# Mutating a minibinder against a Eucalyptus Bet v I/Major latex protein

The target was a Bet v I/Major latex protein domain-containing protein from Eucalyptus grandis.

Target sequence (possibly a single domain): MGDYIELSEKLNCPADGVFEFYSRQCYLFPTIMPTVFKEVKRIKPEGSERNWTFVNAASCGSWMDTVGPIDTENKSIKWTLLAGDVPLKSYKSLSVVHHFSISEGGCVAKVVLTFEKKHDHGPVPIDYMKVLCDMLRAVEEYVQNDTH

Starting binder sequence: MSEEEKELERELIEAFIRVRRAKDPRLFEKFEQALALYRGLMESLASGKSSEEEIQAQYKEIYSFIRSLQ

Co-folded model of the target and the binder:
Amino acid sequence: MGDYIELSEKLNCPADGVFEFYSRQCYLFPTIMPTVFKEVKRIKPEGSERNWTFVNAASCGSWMDTVGPIDTENKSIKWTLLAGDVPLKSYKSLSVVHHFSISEGGCVAKVVLTFEKKHDHGPVPIDYMKVLCDMLRAVEEYVQNDTH
Amino acid sequence: MSEEEKELERELIEAFIRVRRAKDPRLFEKFEQALALYRGLMESLASGKSSEEEIQAQYKEIYSFIRSLQ
Repeated sequence: MGDYIELSEKLNCPADGVFEFYSRQCYLFPTIMPTVFKEVKRIKPEGSERNWTFVNAASCGSWMDTVGPIDTENKSIKWTLLAGDVPLKSYKSLSVVHHFSISEGGCVAKVVLTFEKKHDHGPVPIDYMKVLCDMLRAVEEYVQNDTH
Repeated sequence: MSEEEKELERELIEAFIRVRRAKDPRLFEKFEQALALYRGLMESLASGKSSEEEIQAQYKEIYSFIRSLQ
């Protein structure tokens, strides 16, 4: 049985900047969220697979995902979780779709976290959704302060 | 998974969204309490060792916190 958590947040920054960050600059997450992320990097330079290392065990420890599809026209990006310490104890699958749409004065960022529980009575992944939403706020601040 | 469990999951997700939009630290604290109790309930259900009375008390306590977020 597949389920999802969906949330949209208004960001006071340009959608193009947020999409650029999510499509090309995720390696900066340890810089803009140093209490959450230790490292984010591609496993192979040309590959779609990434390794995310979290600062402490209260988060997720680590996970590996693959990026794609990336839809430049509609500013959407999918992440598919492949491996990880905590997520794979509870879930057969986890994936995230980010959508960034232009809105007056900024951007509406929609995050859809889709999951399938591994076991009966497994928890819904609200902790991951919290991290995903906090990432949006950190990227908002970064884009606001970046003159590029 | 029971209908009661599914309904709680929906209520919890909706509460998370309300708390996120409200941006109120007091609501965030209450939601974290509900979330901790929810994890305890899931452990109780998975173990099968808790009585029906204990399970119902856990549900009631979680809903008390969720209602306080409205």

Every structure, gain, loss and tie described here was estimated by computation rather than measured.

## 1. F28M and L35F

With F28M and L35F in the binder's second helix, computed binding went up. M28 lay against target K130, as the phenylalanine had. L35 had touched only target I126, whereas F35 also reached D127. The broader ring may have covered this target helix better, although neither mutation was tested alone. This mutant became the current lead.

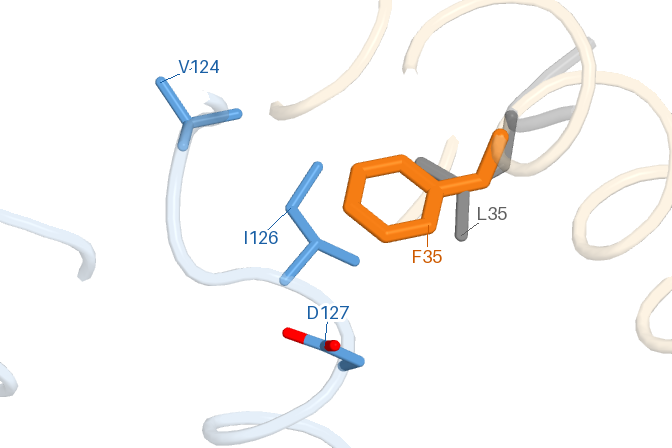
L35F near target V124, I126 and D127, with the old side chain gray, the new one orange and target residues blue. These views use one predicted model apiece and draw its polar contacts as dashes; the description keeps to bonds found in a majority of the models.

## 2. R20V and E32F

The R20V and E32F mutant was predicted to bind better than the current lead. In the first helix, V20 kept the arginine's contacts with target L7 and C133, giving up salt bridges to target E9 and D134 but ending a possible repulsion from R137. In the second, F32 traded a salt bridge with target K130 for packing across I126, D127 and K130. Binder K23 also paired with target E9. Nonpolar coverage may have outweighed the lost charge pairs, and both mutations were carried forward in the new lead.

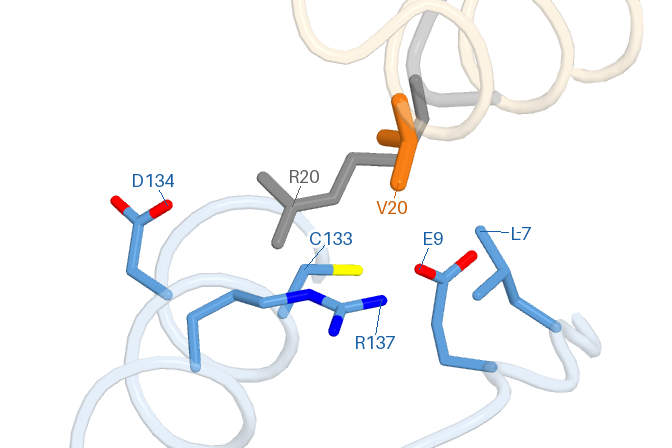
R20V with target L7, E9, C133, D134 and R137.

## 3. E7Q and R21Q

Computed binding held steady with E7Q and R21Q. Binder position 7 had no lasting target contact in either form, and position 21 only grazed target S8 and E9. These first-helix charges seemed peripheral, and the current lead stayed.

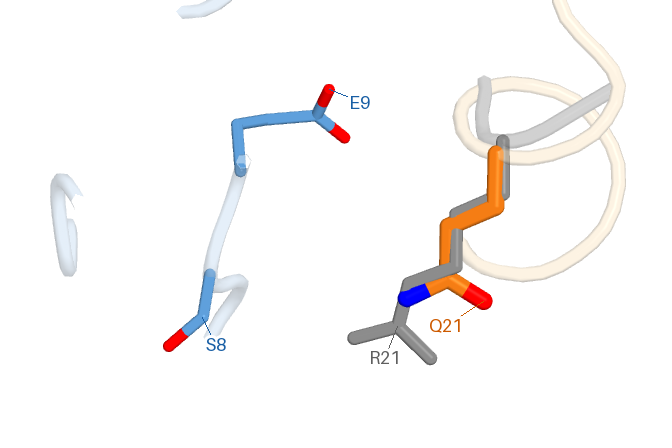
R21Q beside target S8 and E9.

## 4. E5D and E9L

Combining E5D and E9L sent computed binding sharply down. The shorter D5 lost a hydrogen bond to target H121. L9 still touched target V124, but its uncharged side chain could not maintain the salt bridge to K117. Either loss could have loosened the start of the first helix, and neither mutation was kept.

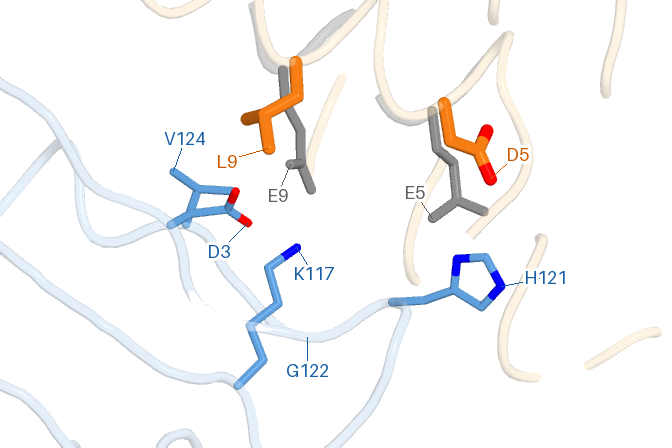
E9L and E5D with target D3, K117, H121, G122 and V124.

## 5. I13W and F16W

The mutant carrying I13W and F16W was predicted to bind worse than the current lead. W13 added target E6 and I126 to the existing I5 contact, but W16 no longer reached target C133. Binder I17 and V20 both came away from target L7. The bulky rings may have propped the first helix off the surface, and they were dropped.

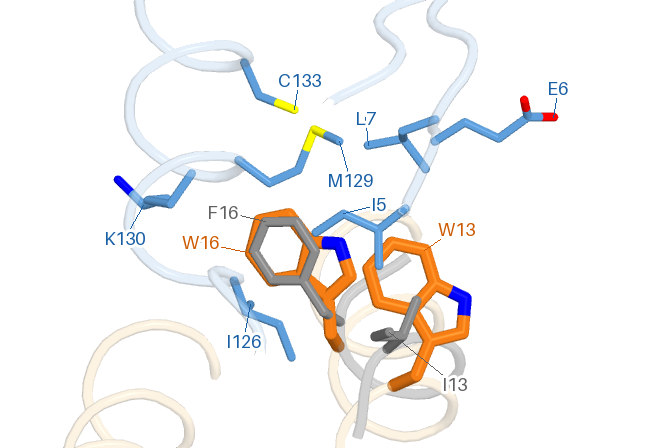
F16W and I13W among target I5, E6, L7, I126, M129, K130 and C133.

## 6. E5L and K23Y

E5L with K23Y scored level with the current lead, which was retained. L5 gave up the hydrogen bond to target H121. In the binder's loop, Y23 replaced a salt bridge to target E9 and an unfavorable approach to R137 with hydrogen bonds to both. The changes may have offset each other, or neither mattered much.

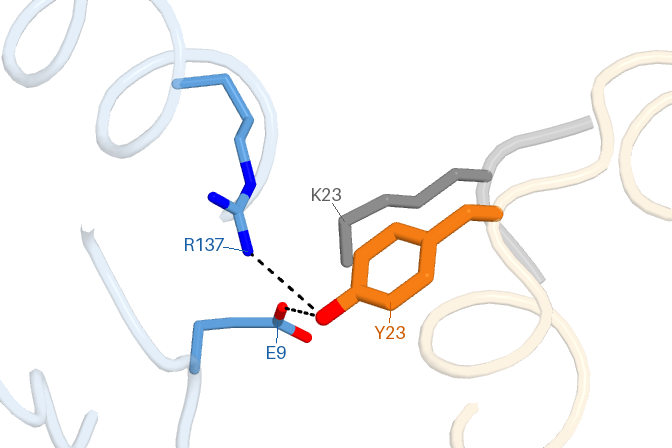
K23Y with target E9 and R137.

## 7. I17Y and F35D

Computed binding went down with I17Y and F35D, so both were discarded. Y17 extended from target L7 to I5 and E6, hydrogen bonding to the E6 backbone. D35, however, hardly reached target I126 and lost the contact with D127. Replacing a ring with an acid beside a hydrophobic residue and another acid plausibly cost more than the tyrosine offered.

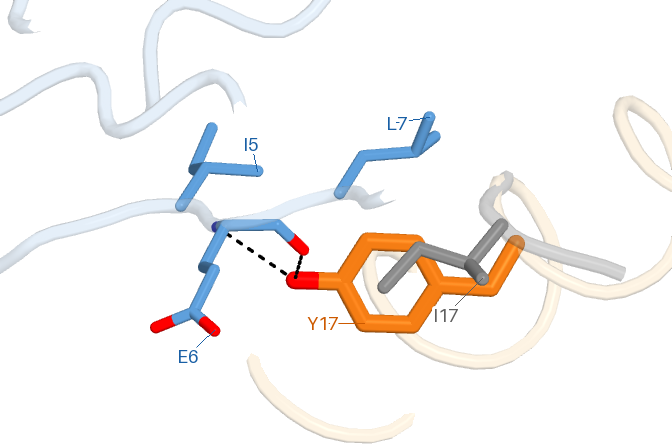
I17Y along target I5, E6 and L7.

## 8. E5Q and L45I

The E5Q and L45I mutant was predicted to bind about as well as the current lead and did not replace it. Q5 preserved the hydrogen bond to target H121 and added one to the D120 backbone. I45 rested against H121 as leucine had. Extra hydrogen bonding at this target loop brought no evident benefit.

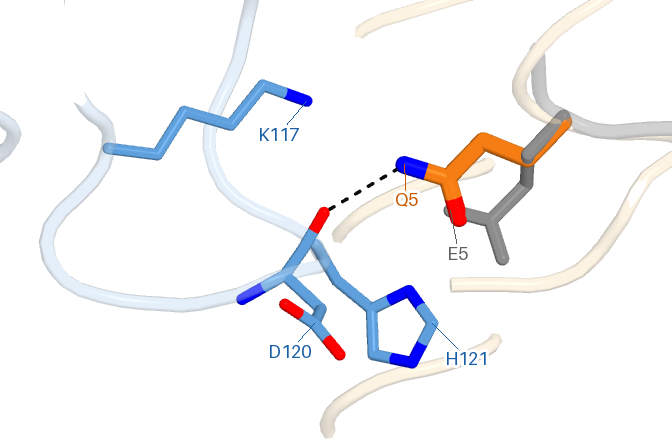
E5Q near target K117, D120 and H121.

## 9. E9D and F32Y

Introducing E9D and F32Y left computed binding essentially unchanged. Though shorter, D9 retained both the salt bridge to target K117 and the contact with V124. Y32 stayed against target I126 and hydrogen bonded to D127, but left K130. These conservative substitutions appeared tolerable together, and the current lead stood.

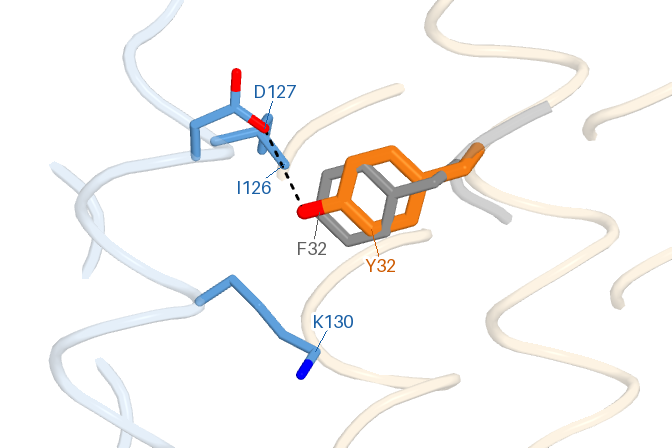
F32Y with target I126, D127 and K130.

## 10. E9D and K23V

Paired with K23V, E9D gave a mutant predicted to bind far worse, and it was rejected. The binder shifted on the target, D9 lost target K117 and V124, and V23 could not pair with target E9. Since D9 had been tolerated in mutant 9, the shorter acid alone did not explain this. Its hold may have been too fragile to survive a change at the helix's other end.

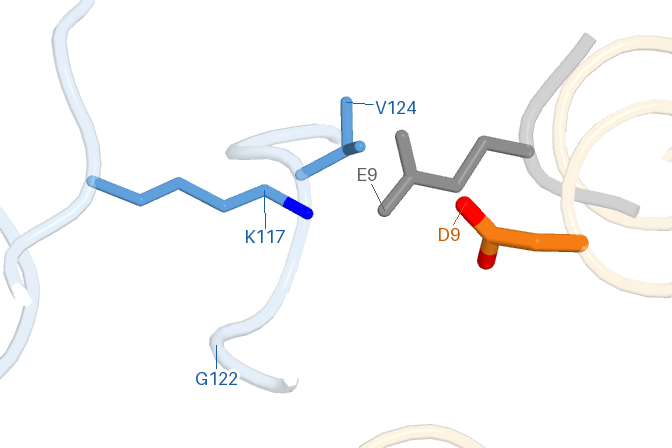
E9D with target K117, G122 and V124.

## 11. K23G and F32M

K23G and F32M made no appreciable difference to computed binding, and the current lead remained. G23 lost the salt bridge to target E9, along with the positive charge near R137. M32 touched target K130 but not I126 or D127. The lysine's bridge thus looked dispensable, and position 32 did not seem to require a ring.

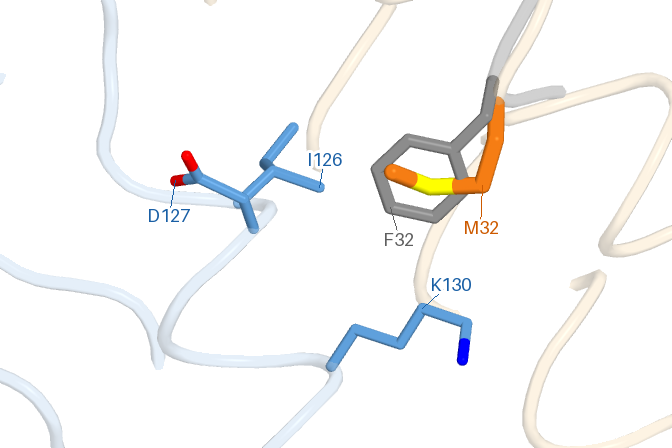
F32M beside target I126, D127 and K130.

## 12. K23P and F32E

With K23P and F32E, the prediction scored below the current lead, and the mutant was set aside. P23 made no stable target contact. E32 restored the original salt bridge to target K130 at the expense of the ring's packing. Methionine had been tolerated here, so an acid close to target D127 may have been the problem, although proline could also have strained the binder's loop.

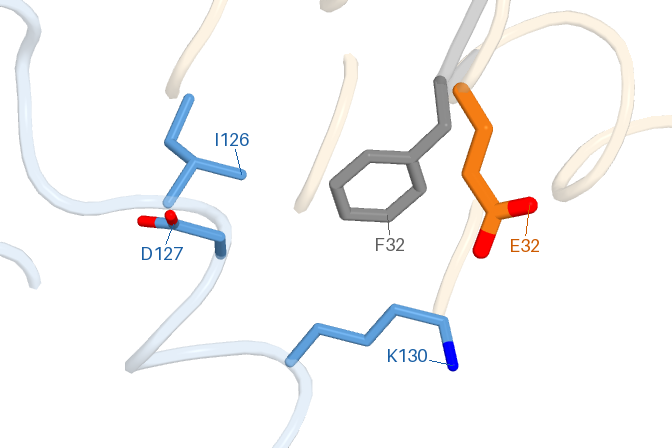
F32E with target I126, D127 and K130.

## 13. V20I and Y38R

Computed binding went down steeply for V20I and Y38R, and neither was adopted. I20 kept target L7 and C133 and added K130. In the second helix, Y38 had nestled against target P123 and V124 and hydrogen bonded to the V124 backbone. R38 lost all of this and brought positive charge near target K117, making it the likelier cause.

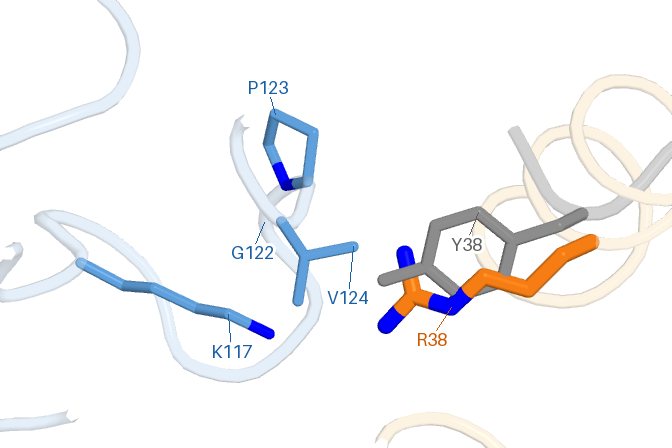
Y38R with target K117, G122, P123 and V124.

## 14. E5K and R39K

The E5K and R39K mutant tied with the current lead in predicted binding and was not taken further. K5 hydrogen bonded to target H121 and the D120 backbone, though it sat near the similarly charged K117. K39 turned arginine's glancing contacts into packing against target P123 and a salt bridge with D127. Even charge reversal at binder position 5 seemed acceptable.

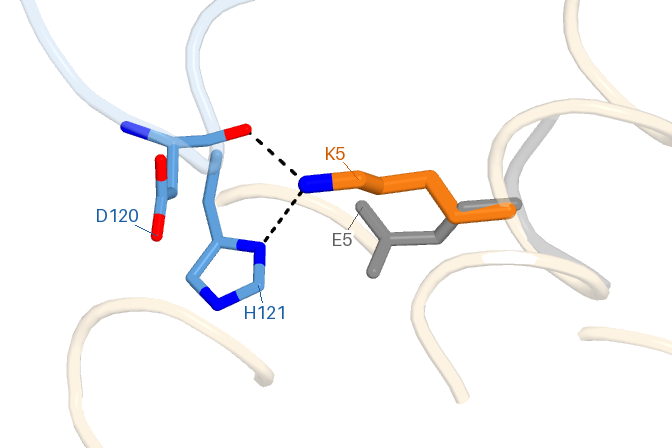
E5K beside target D120 and H121.

## 15. E5D and R39K

Combining E5D with R39K also left computed binding about where it was, so the current lead was kept. D5 only brushed target H121, while K39 again engaged P123 and D127. Unless K39 was masking a penalty, E5D was fairly harmless, which pointed to E9L and the lost K117 bridge as the main cost in mutant 4.

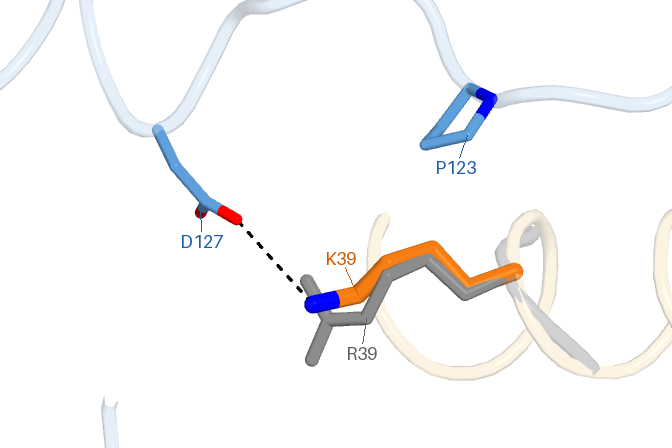
R39K with target P123 and D127.

## 16. F16I and R39N

F16I and R39N produced a mutant predicted to bind much worse, which was discarded. F16 had spanned target I126, M129, K130 and C133, whereas I16 reached only I126. N39 merely skimmed target P123, but arginine had made little contact either. The larger loss probably came from leaving the target helix poorly covered at binder position 16.

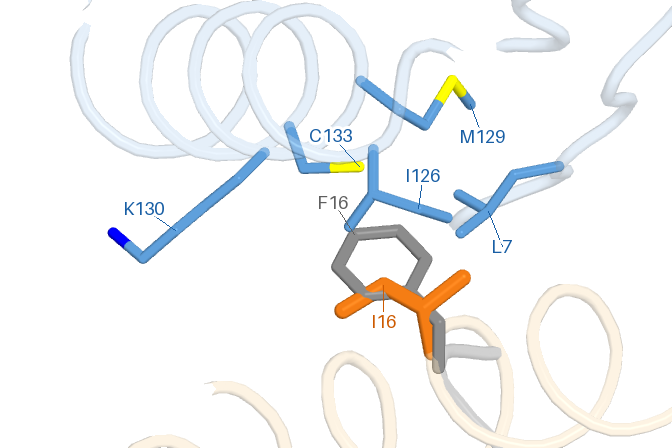
F16I with target L7, I126, M129, K130 and C133.

## 17. E5G and F16I

Computed binding went down with E5G and F16I, leaving the current lead in place. G5 lost the hydrogen bond to target H121, and I16 again touched only I126. This repetition strengthened the case for phenylalanine. Binder M1 settled against target D120 and H121, but the contacts did not clearly explain why the drop was smaller than in mutant 16.

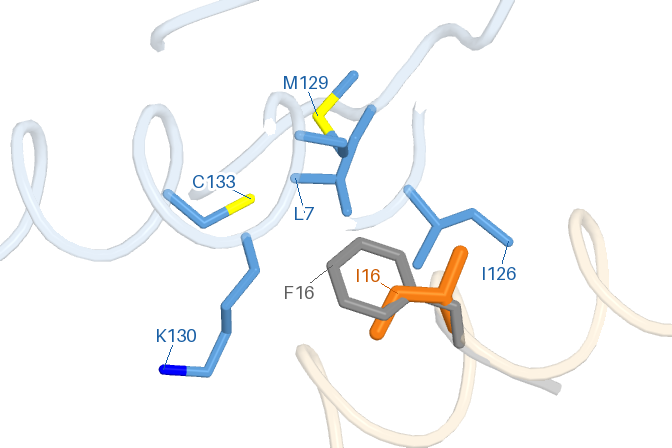
F16I amid target L7, I126, M129, K130 and C133.

## 18. F32L and Y38F

The F32L and Y38F mutant scored far below the current lead in the predictions and was dropped. L32 retained only target K130, much like the tolerated M32, so suspicion fell on position 38. Lacking a hydroxyl, F38 lost the hydrogen bond to the target's V124 backbone and most of its packing. That bond may have held the tyrosine ring against the loop.

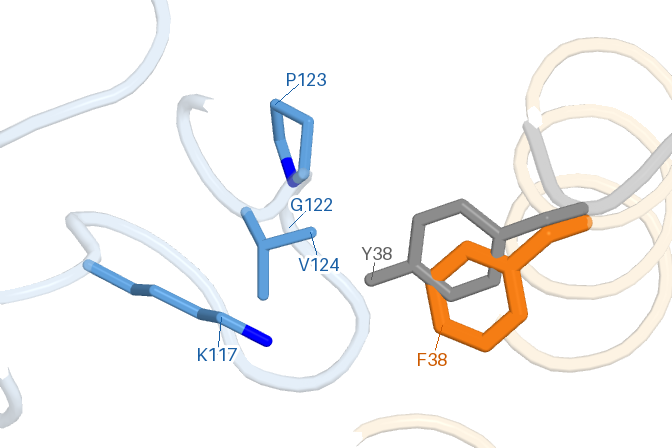
Y38F near target K117, G122, P123 and V124.

## 19. F16K and F31L

With F16K and F31L, computed binding fell heavily, and neither mutation was kept. The binder could not be placed reliably, so its new contacts were unknown. F16 and F31 had both rested against target I126. Putting a charge into that hydrophobic cluster while shrinking a neighbor plausibly disrupted it.

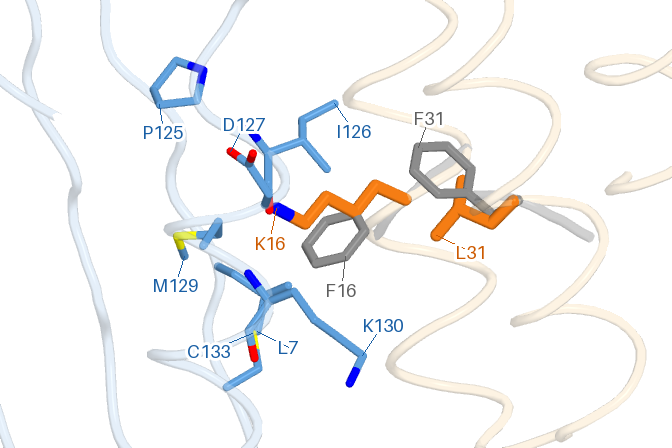
F16K and F31L, overlaid on the earlier design's pose, with target L7, P125, I126, D127, M129, K130 and C133.

## The resulting design and the target's preferences

Mutant 2, carrying R20V, F28M, E32F and L35F, was the best overall. It was predicted to bind far better than the starting design, with a confidently modelled interface.

Final binder sequence: MSEEEKELERELIEAFIRVVRAKDPRLMEKFFQAFALYRGLMESLASGKSSEEEIQAQYKEIYSFIRSLQ

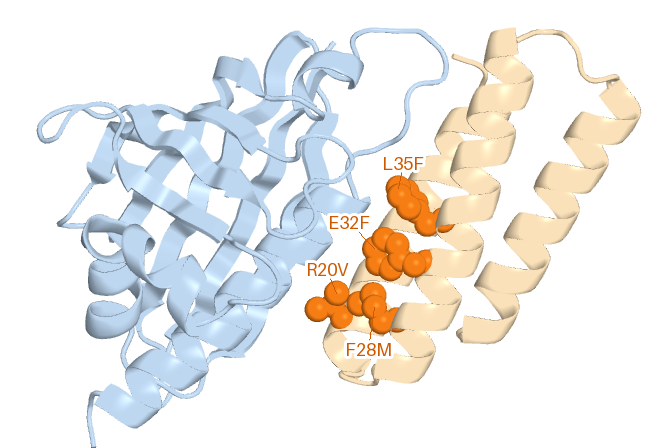
The whole final complex, with the target pale blue, the binder pale orange and side chains that differ from the start as orange spheres.

The predictions favored hydrophobic coverage of the target helix bearing I126, M129, K130 and C133. Binder F16 was central, with F31, F32 and F35 gathered around target I126 and M28 against K130. Binder position 32 also accepted tyrosine or methionine. Aliphatic I13, I17 and V20 on the binder covered the target strand at I5 and L7.

The polar features most favored were the hydroxyl of binder Y38, bonded to the target's V124 backbone, and an acid at binder position 9, most reliably glutamate, paired with target K117. Binder positions 5, 7, 21, 23, 39 and 45 tolerated at least some substitutions, but extra polar contacts there brought no predicted gain.

Because mutations came in pairs, individual blame remained an inference. With that caveat, the predictions favored avoiding tryptophans at binder positions 13 and 16, a smaller or charged residue at 16, acids at 32 or 35, loss of the acid at 9, and replacement of the tyrosine at 38.